The starting design is a nanobody that sits against a response regulator receiver domain-containing protein from Bacteroidota, with CDR3 running along a target strand and CDR2 resting on a helix. All structures and binding outcomes described here come from computation, and none has been measured.

Target sequence: MLYHNILLIDDDEDDLEIFQAALQSVTSSVECKTFVKASEALLKLTSKTLIPDLIFLDLNMPVISGQEFLMTIKKDEFLRDIPVIVFSTSSSSRTAEEARNLGAHAFVTKPDNFEDFKRILKSYLGLS

Starting nanobody: QVQLVESGGGSVQAGGSLRLSCAASGSISSIANMAWFRQAPGKGREGVAVINLFTYYADAVKGRFTISQDNAKNTLYLQMNSLKPEDTAMYYCAASLFLMVGDGAYFPSLYDYWGQGTQVTVSS

Folding the sequences together gives this model.
Amino acid sequence: MLYHNILLIDDDEDDLEIFQAALQSVTSSVECKTFVKASEALLKLTSKTLIPDLIFLDLNMPVISGQEFLMTIKKDEFLRDIPVIVFSTSSSSRTAEEARNLGAHAFVTKPDNFEDFKRILKSYLGLS
Amino acid sequence: QVQLVESGGGSVQAGGSLRLSCAASGSISSIANMAWFRQAPGKGREGVAVINLFTYYADAVKGRFTISQDNAKNTLYLQMNSLKPEDTAMYYCAASLFLMVGDGAYFPSLYDYWGQGTQVTVSS
């Protein structure tokens, strides 16, 4: 298994709960830290108190947007190599192009059913 | 540096079948999405079928078209059955290094590599 420490950043606590439930249903060997505020996640990342090997990121967050988060970590010499998977409720071409241009590894429209959510997680956790 | 070459287009009567092929070469190990797009005269380029972690089809072709891959030959296929005159278009093979899941998979602007196209003409 390539990924052991996942970070999930999403201001919607219901989405955090759904993600964690789906993750727990597909694996017991992955640690997941969740943040509703990107600023708190950034503090932990820059201080190296948190060293994830994969980040799941919602773009639409108040105060610090997902775009700002992504720009900040991709400028950092040590953080820019952590793959970031963008999860979005909207799938406009502009949003997907922006995520790609900011250095996201993938762009995923949030699935509307739990089984597809599990299938996506199984796939990404197996990527080399 | 990925090169894509389509083949298999042609003319057929309504109800007929065609199989399109797209041979991929070059730095293909990094390809995350492959797709077929089509463009009818006077219209924009539209997604027909996409393959990545999932298989996606435009509503207009569901049940009639099947996308598939032969990884040993690095070839993408589109099996087109029950063809209709409205399927008449230039068909393009496309590949992206950026993984897209869901509706984003149909955005032509996110595909990095394109073939030259192969014409499909369906007569009534």
């Amino acid at each position: 298994m390539l990924y052991h420490n996942i970070l999930l950043i999403d201001d919607d606590e219901d989405d955090l709960e759904i993600f964690q439930a789906a993750l727990q249903s597909v694996t017991s060997s992955v640690e997941c830290k969740t943040f509703v505020k990107a600023s708190e996640a950034l503090l932990k990342l820059t201080s190296k108190t948190l060293i994830p090997d994969l980040i799941f990121l919602d773009l639409n967050m108040p105060v610090i947007s997902g775009q700002e988060f992504l720009m900040t970590i991709k400028k950092d010499e040590f953080l820019r190599d952590i793959p970031v998977i963008v999860f979005s409720t909207s799938s406009s071409s502009r949003t997907a192009e922006e995520a790609r241009n900011l250095g996201a590894h993938a762009f995923v429209t949030k699935p509307d059913n739990f089984e597809d959510f599990k299938r996506i997680l199984k796939s990404y956790l197996g990527l080399s | 540096q990925v090169q894509l070459v389509e083949s298999g287009g042609g003319s057929v009567q309504a109800g007929g079948s065609l199989r399109l092929s797209c041979a991929a070469s070059g730095s293909i190990s990094s390809i995350a999405n492959m797709a077929w797009f089509r463009q009818a005269p006077g219209k924009g380029r539209e997604g027909v079928a996409v393959i990545n972690l999932f298989t996606y089809y435009a509503d207009a072709v569901k049940g009639r078209f099947t996308i598939s891959q032969d990884n040993a030959k690095n070839t993408l296929y589109l099996q087109m059955n029950s063809l209709k005159p409205e399927d008449t278009a230039m068909y393009y093979c496309a590949a992206s290094l950026f993984l897209m899941v869901g509706d984003g998979a149909y955005f032509p602007s996110l595909y990095d590599y394109w073939g030259q196209g192969t014409q499909v003409t369906v007569s009534s």

Numbering is sequential along each chain and follows no antibody scheme. In CDR3, Leu99 and Val101 pair their backbones with the strand at target Phe107 and Thr109, while Phe98 lies against target Arg100 and Ala104 through Phe107. The binder's own Phe107 covers target Ser91, Ser92, Ser93 and Ala96, and its Asp112 forms a salt bridge with target Arg100. In CDR2, Leu53 meets target Ser123, and Phe54 meets target Arg119 and Ile120. Each step makes substitutions in the incumbent, the best nanobody so far.

Step 1, Phe98→Trp + Met100→Leu + Phe107→Asp, gives a large predicted loss. The variant cannot be placed reliably, so its contacts are unknown. The substitutions enlarge the ring beside the target strand, alter a marginal contact and put a charge by the target's serines, and none can be blamed individually.

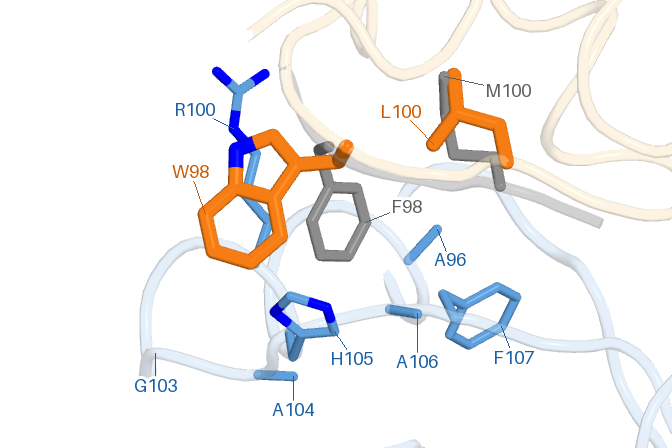
Phe98→Trp and Met100→Leu are laid onto the earlier pose near target Arg100, His105 and Phe107, with old side chains gray, new ones orange and target residues blue. These views use one predicted model apiece and draw its polar contacts as dashes; the discussion ignores those that don't recur across predictions.

Step 2, Phe107→Thr, leaves predicted binding about level, and the starting design stays. Threonine touches only target Ser93, where the ring also reaches Ser91, Ser92 and Ala96. Broad nonpolar coverage of this mostly polar patch therefore seems to be worth little.

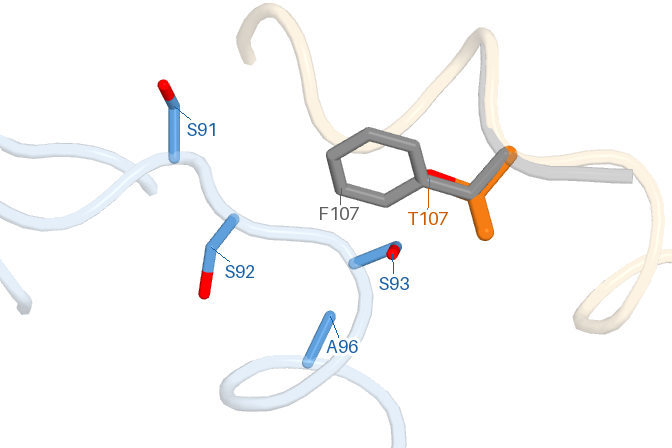
Phe107→Thr is shown beside target Ser91, Ser92, Ser93 and Ala96.

Step 3, Ser96→Asp, is expected to hurt badly. The serine only grazes target Arg100, and the variant has no dependable pose. An acid near an arginine looks attractive, but it may be costly to strip of water here, or may disturb the salt bridge from binder Asp112.

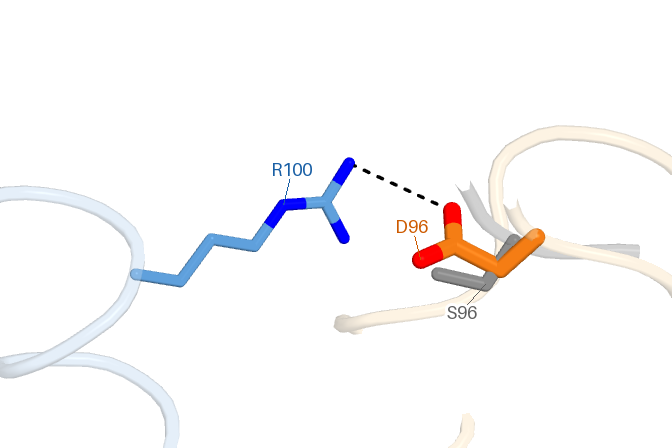
Ser96→Asp is shown next to target Arg100.

In step 4, Leu99→Ile + Asp103→Asn + Phe107→Asp brings a large predicted loss. In the incumbent, Leu99 lies against target Ala106 and Tyr124, and Asp103 hydrogen-bonds to target Ser91. Isoleucine branches closer to the backbone and might fit poorly, but with three substitutions and no trustworthy pose the cause stays open.

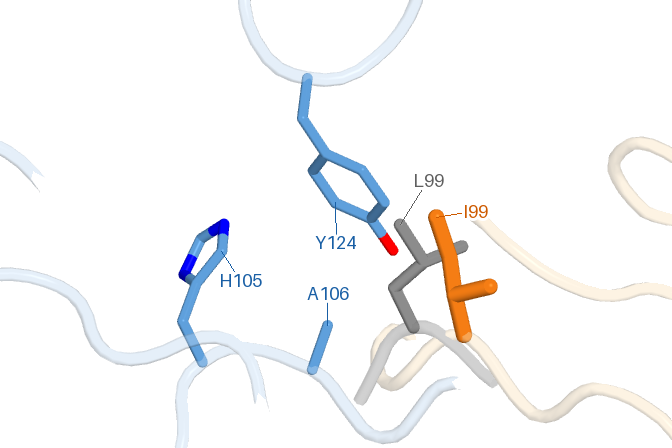
Leu99→Ile appears with target His105, Ala106 and Tyr124.

Step 5, Leu53→Ala + Phe54→Leu + Phe107→Tyr, is a predicted gain and becomes the incumbent. Ala53 nearly lets go of target Ser123, while Leu54 keeps the contacts with target Arg119 and Ile120. Tyr107 still covers the target's serines and adds a hydrogen bond to the Ser91 backbone. A hydroxyl plausibly suits that polar patch, though its share of the gain is not isolated.

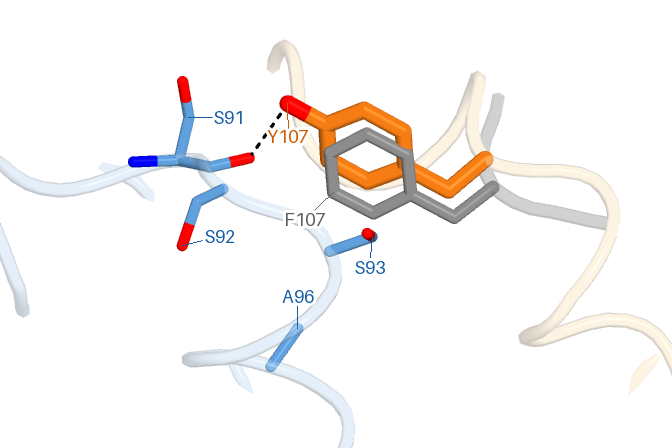
Phe107→Tyr is drawn with target Ser91, Ser92, Ser93 and Ala96.

Step 6, Tyr107→Asp, is expected to hurt. Aspartate hydrogen-bonds to target Ser93, and binder Gly104 gains a backbone bond with target Ser91, but the tyrosine's contacts with Ser91 and Ser92 go. Binder Ser109 also loses its bond to target Glu97, and binder Leu110 shifts from target Ala96 to Ser93. The losses apparently outweigh the new bonds.

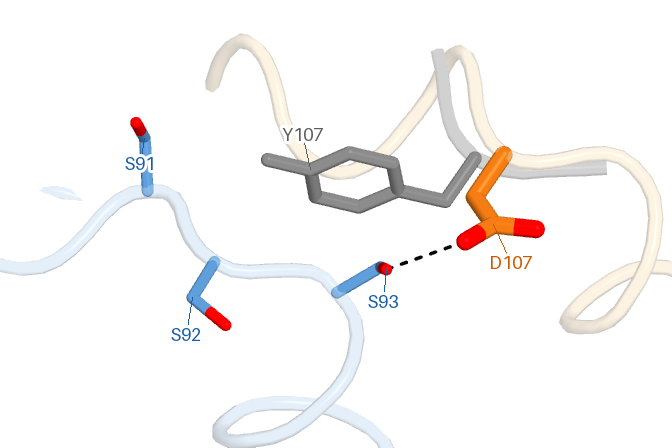
Tyr107→Asp is shown by target Ser91, Ser92 and Ser93.

With Ala53→Leu + Ser96→Leu + Phe98→Trp, step 7 yields a predicted gain, and all three are carried forward. Leu53 reaches target Ser123 and Tyr124, while Leu96 only brushes target Arg100. Trp98 keeps the phenylalanine's contacts, adds target Ala96, and hydrogen-bonds to the target backbone at Ala104 and His105. An indole offers more surface and an NH donor, which may explain the fit. Elsewhere, binder Met100 settles against target Ala96 and Phe107, while binder Ser109 and Leu110 give up hydrogen bonds to target Glu97 and Arg100.

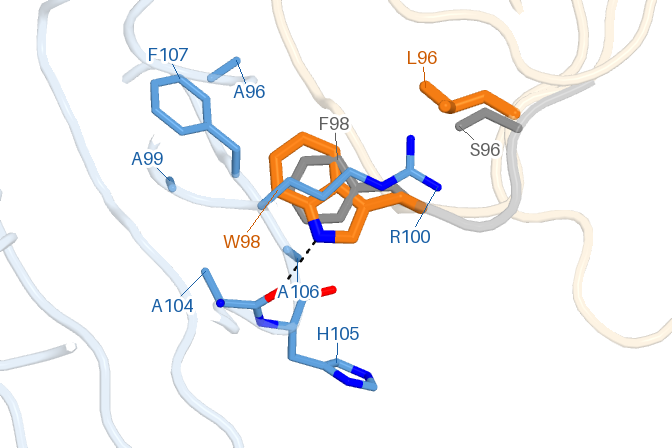
Phe98→Trp and Ser96→Leu appear with target Ala96, Arg100, Ala104, His105 and Phe107.

Step 8, Leu54→Phe + Trp98→Phe + Tyr107→Leu, produces a large predicted loss. Phe54 adds contact with target Asp116, but Phe98 loses target Ala96 and the bonds to Ala104 and His105. Leu107 touches only target Ser93, where the incumbent's tyrosine also meets Ser92. Removing the indole is a likely contributor, although the substitutions are not separated.

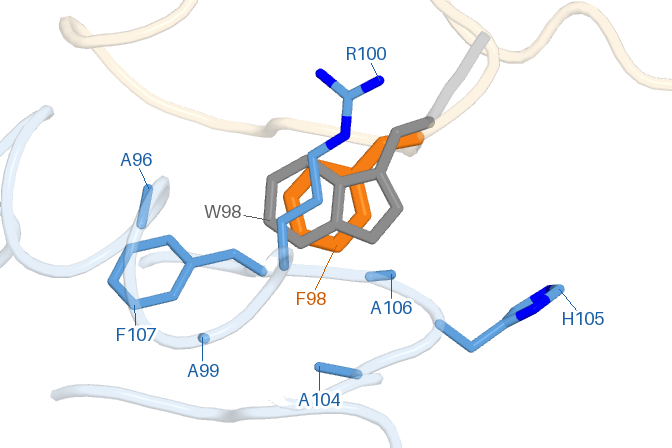
Trp98→Phe is drawn among target Ala96, Arg100, Ala104, His105 and Phe107.

Step 9, Met100→Leu, is expected to help and is kept. Leucine holds on to target Phe107 and drops the methionine's contact with target Ala96. The contacts do not explain the gain, though a less flexible side chain may cost less to fix in place.

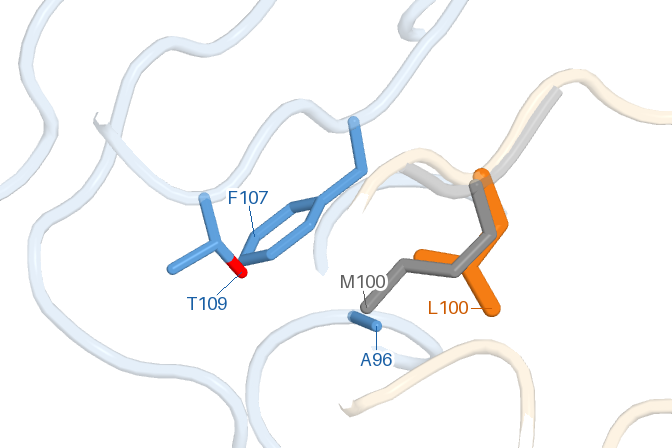
Met100→Leu is shown with target Ala96, Phe107 and Thr109.

In step 10, Leu110→Tyr comes out as a predicted loss. Leucine rests on target Ser93 and Glu97. Tyrosine keeps both, adds target Ala96, and hydrogen-bonds to the target backbone at Ser92 and Ser93. Nothing in these richer contacts accounts for the loss, which is a warning against judging by contacts alone.

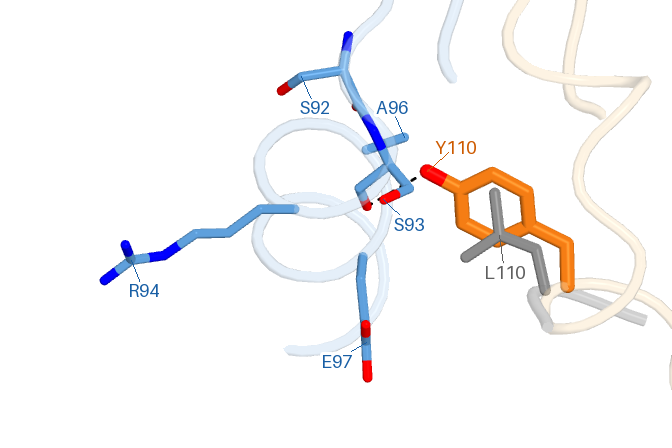
Leu110→Tyr appears beside target Ser92, Ser93, Ala96 and Glu97.

Step 11, Leu53→Phe + Leu110→Asp + Asp112→Pro, is expected to hurt severely. No reliable pose emerges. Proline cannot make the salt bridge to target Arg100, Asp110 would bring like charge toward target Glu97, and Phe53 may crowd target Ser123 and Tyr124. Any of these could contribute.

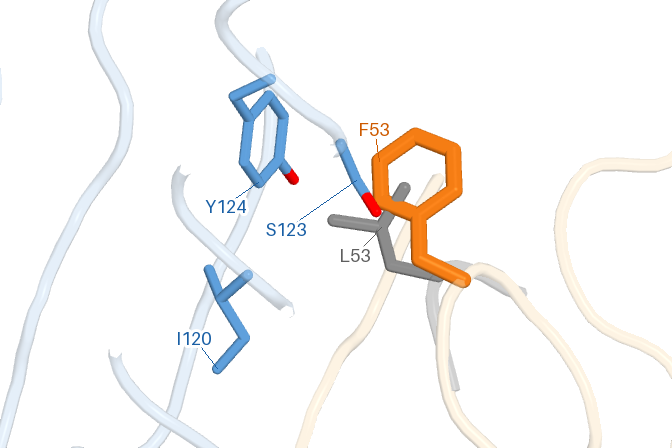
Leu53→Phe is shown near target Ile120, Ser123 and Tyr124.

Step 12 makes Asp112→His alone, and the predicted loss is large. Histidine still hydrogen-bonds to target Arg100, but the salt bridge is gone. Because histidine is mostly neutral, this suggests that the position needs a negative charge and that a hydrogen bond is a poor replacement.

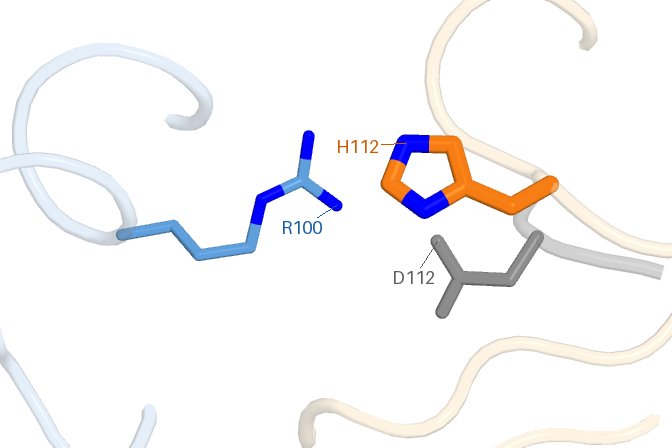
Asp112→His is drawn with target Arg100.

Step 13, Leu99→Phe, is a predicted loss. The backbone pairing with target Phe107 and the contact with target Ala106 survive, but the contact with target Tyr124 does not. The flat ring seems less able than leucine to fit between the target's strand and helix.

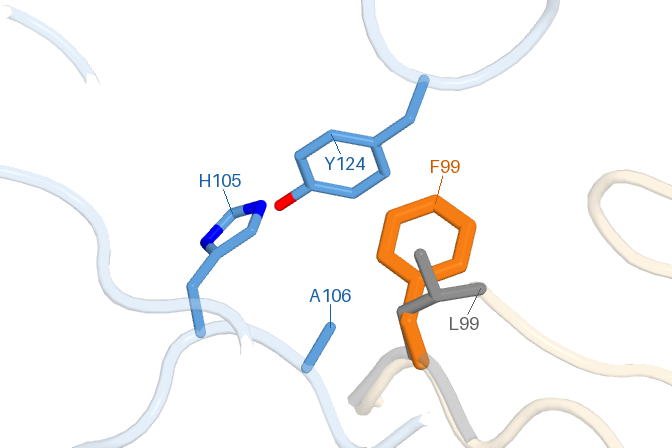
Leu99→Phe is shown with target His105, Ala106 and Tyr124.

In step 14, Trp98→Asp is expected to hurt greatly. The variant finds no convincing placement. Tryptophan spans from target Ala96 and Arg100 on a helix to Ala106 and Phe107 on the strand. A short acid would probably leave that space unfilled and put charge against nonpolar surface, despite the nearby arginine.

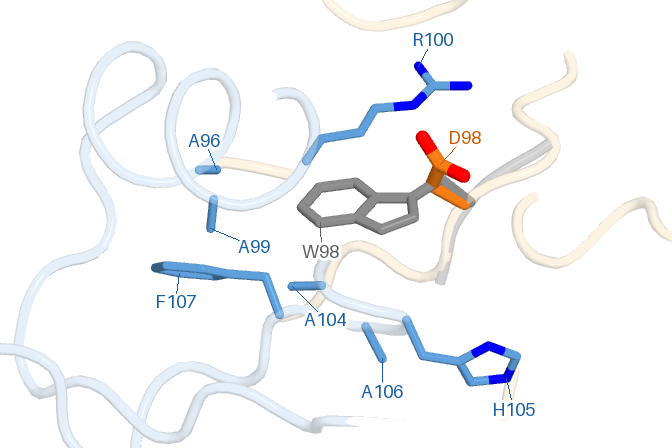
Trp98→Asp is laid onto the earlier pose among target Ala96, Arg100, His105, Ala106 and Phe107.

Step 15, Tyr107→Asp, gives a predicted gain and joins the incumbent. Aspartate gives up contact with target Ser92 and hydrogen-bonds to Ser93. Binder Leu53 now reaches target Ile120, binder Leu54 reaches target Asp116, and binder Val101 exchanges its contact with target Ile120 for a further bond to target Thr109. The same substitution is a predicted loss in step 6. By now, however, the tyrosine's bond to target Ser91 and binder Ser109's bond to target Glu97 are already gone, so there may be less to lose.

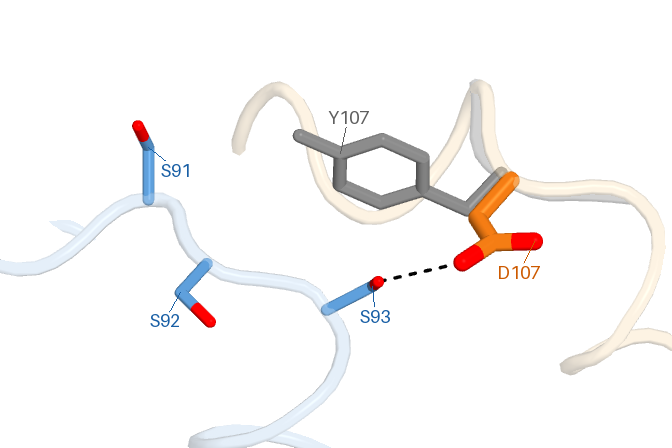
Tyr107→Asp appears alongside target Ser91, Ser92 and Ser93.

Step 16, Leu53→Val + Leu96→Ser + Trp98→Phe, brings a large predicted loss. The pose is too uncertain to read. Valine has less reach toward target Ile120, Ser123 and Tyr124, and phenylalanine lacks the indole's donor. Binder Ser96 and Phe98 are compatible with a pose in earlier designs, so the combination or its setting probably matters.

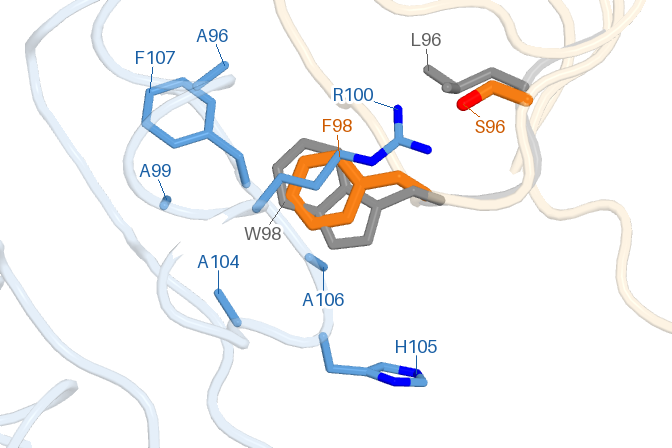
Trp98→Phe and Leu96→Ser are shown near target Ala96, Arg100, His105 and Phe107.

In step 17, Leu53→Ser + Leu54→Gly + Asp107→Ala is expected to hurt substantially. The variant cannot be positioned with confidence. It lacks both leucines that cover the target helix from Asp116 to Tyr124, as well as the carboxylate by target Ser93. Losing that nonpolar cover is a plausible cause, though not an isolated one.

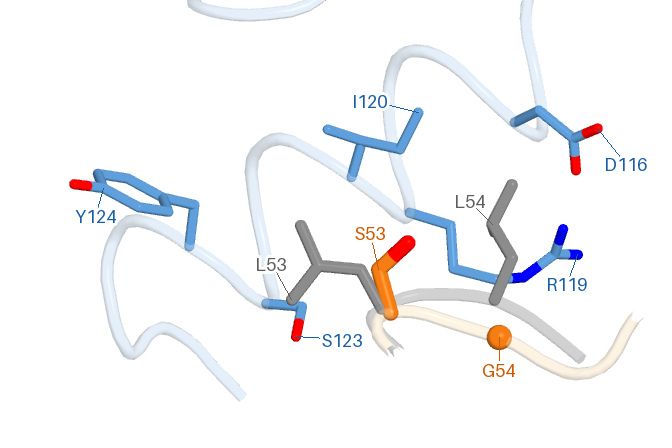
Leu53→Ser and Leu54→Gly are laid onto the earlier pose by target Asp116, Arg119, Ile120, Ser123 and Tyr124.

Step 18, Leu53→Asn + Leu54→Pro + Leu100→Val, results in a large predicted loss. Asn53 keeps only target Ser123 and Pro54 only target Arg119, so neither covers target Ile120. Val100 scarcely reaches target Phe107. Binder Trp98 adds target Ala99 and Ala104, but binder Val101 loses a bond to target Thr109 and binder Gly104 loses its bond to target Ser91. Thinner nonpolar packing and looser backbone bonding could both contribute.

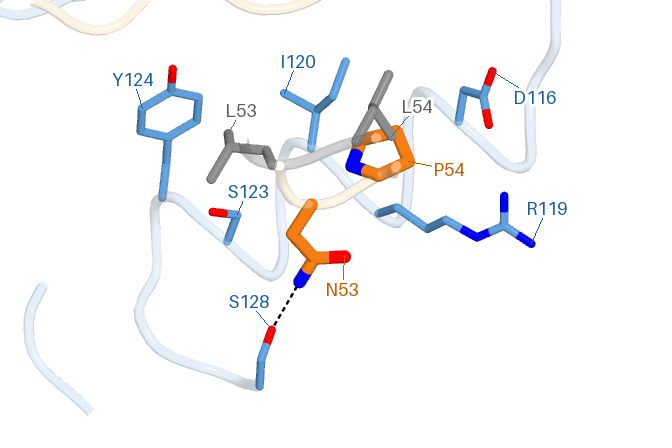
Leu53→Asn and Leu54→Pro are drawn with target Asp116, Arg119, Ile120, Ser123 and Tyr124.

The best design overall is the incumbent from step 15, which differs from the start by Phe54→Leu + Ser96→Leu + Phe98→Trp + Met100→Leu + Phe107→Asp. It represents a large predicted gain over the starting nanobody, and its interface is modelled with confidence.

Final nanobody: QVQLVESGGGSVQAGGSLRLSCAASGSISSIANMAWFRQAPGKGREGVAVINLLTYYADAVKGRFTISQDNAKNTLYLQMNSLKPEDTAMYYCAALLWLLVGDGAYDPSLYDYWGQGTQVTVSS

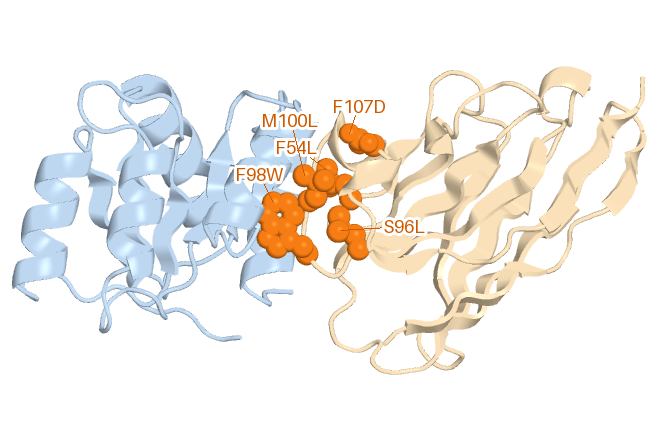
The whole final complex is shown with the target pale blue, the binder pale orange and the side chains that differ from the start as orange spheres.

The predictions favor a binder whose CDR3 pairs its backbone, through Leu99 and Val101, with target Phe107 and Thr109. Around that pairing they favor tryptophan at binder position 98, spanning helix and strand and bonding to the target backbone, and aspartate at 112, opposite target Arg100. Leucine is preferred at binder 99 against target Tyr124, at 100 against target Phe107, and at 110 against target Ser93 and Glu97. Leucines at binder 53 and 54 cover the helix around target Ile120, although these and Leu96 are tested only in combinations. Binder position 107 depends on its setting, with aspartate bonded to target Ser93 favored once the other final residues are present.

The changes to avoid, on these predictions, are aspartate at binder 96 or 98, loss of the charge at 112, phenylalanine at 99, tyrosine at 110, and replacement of both CDR2 leucines with small or polar residues.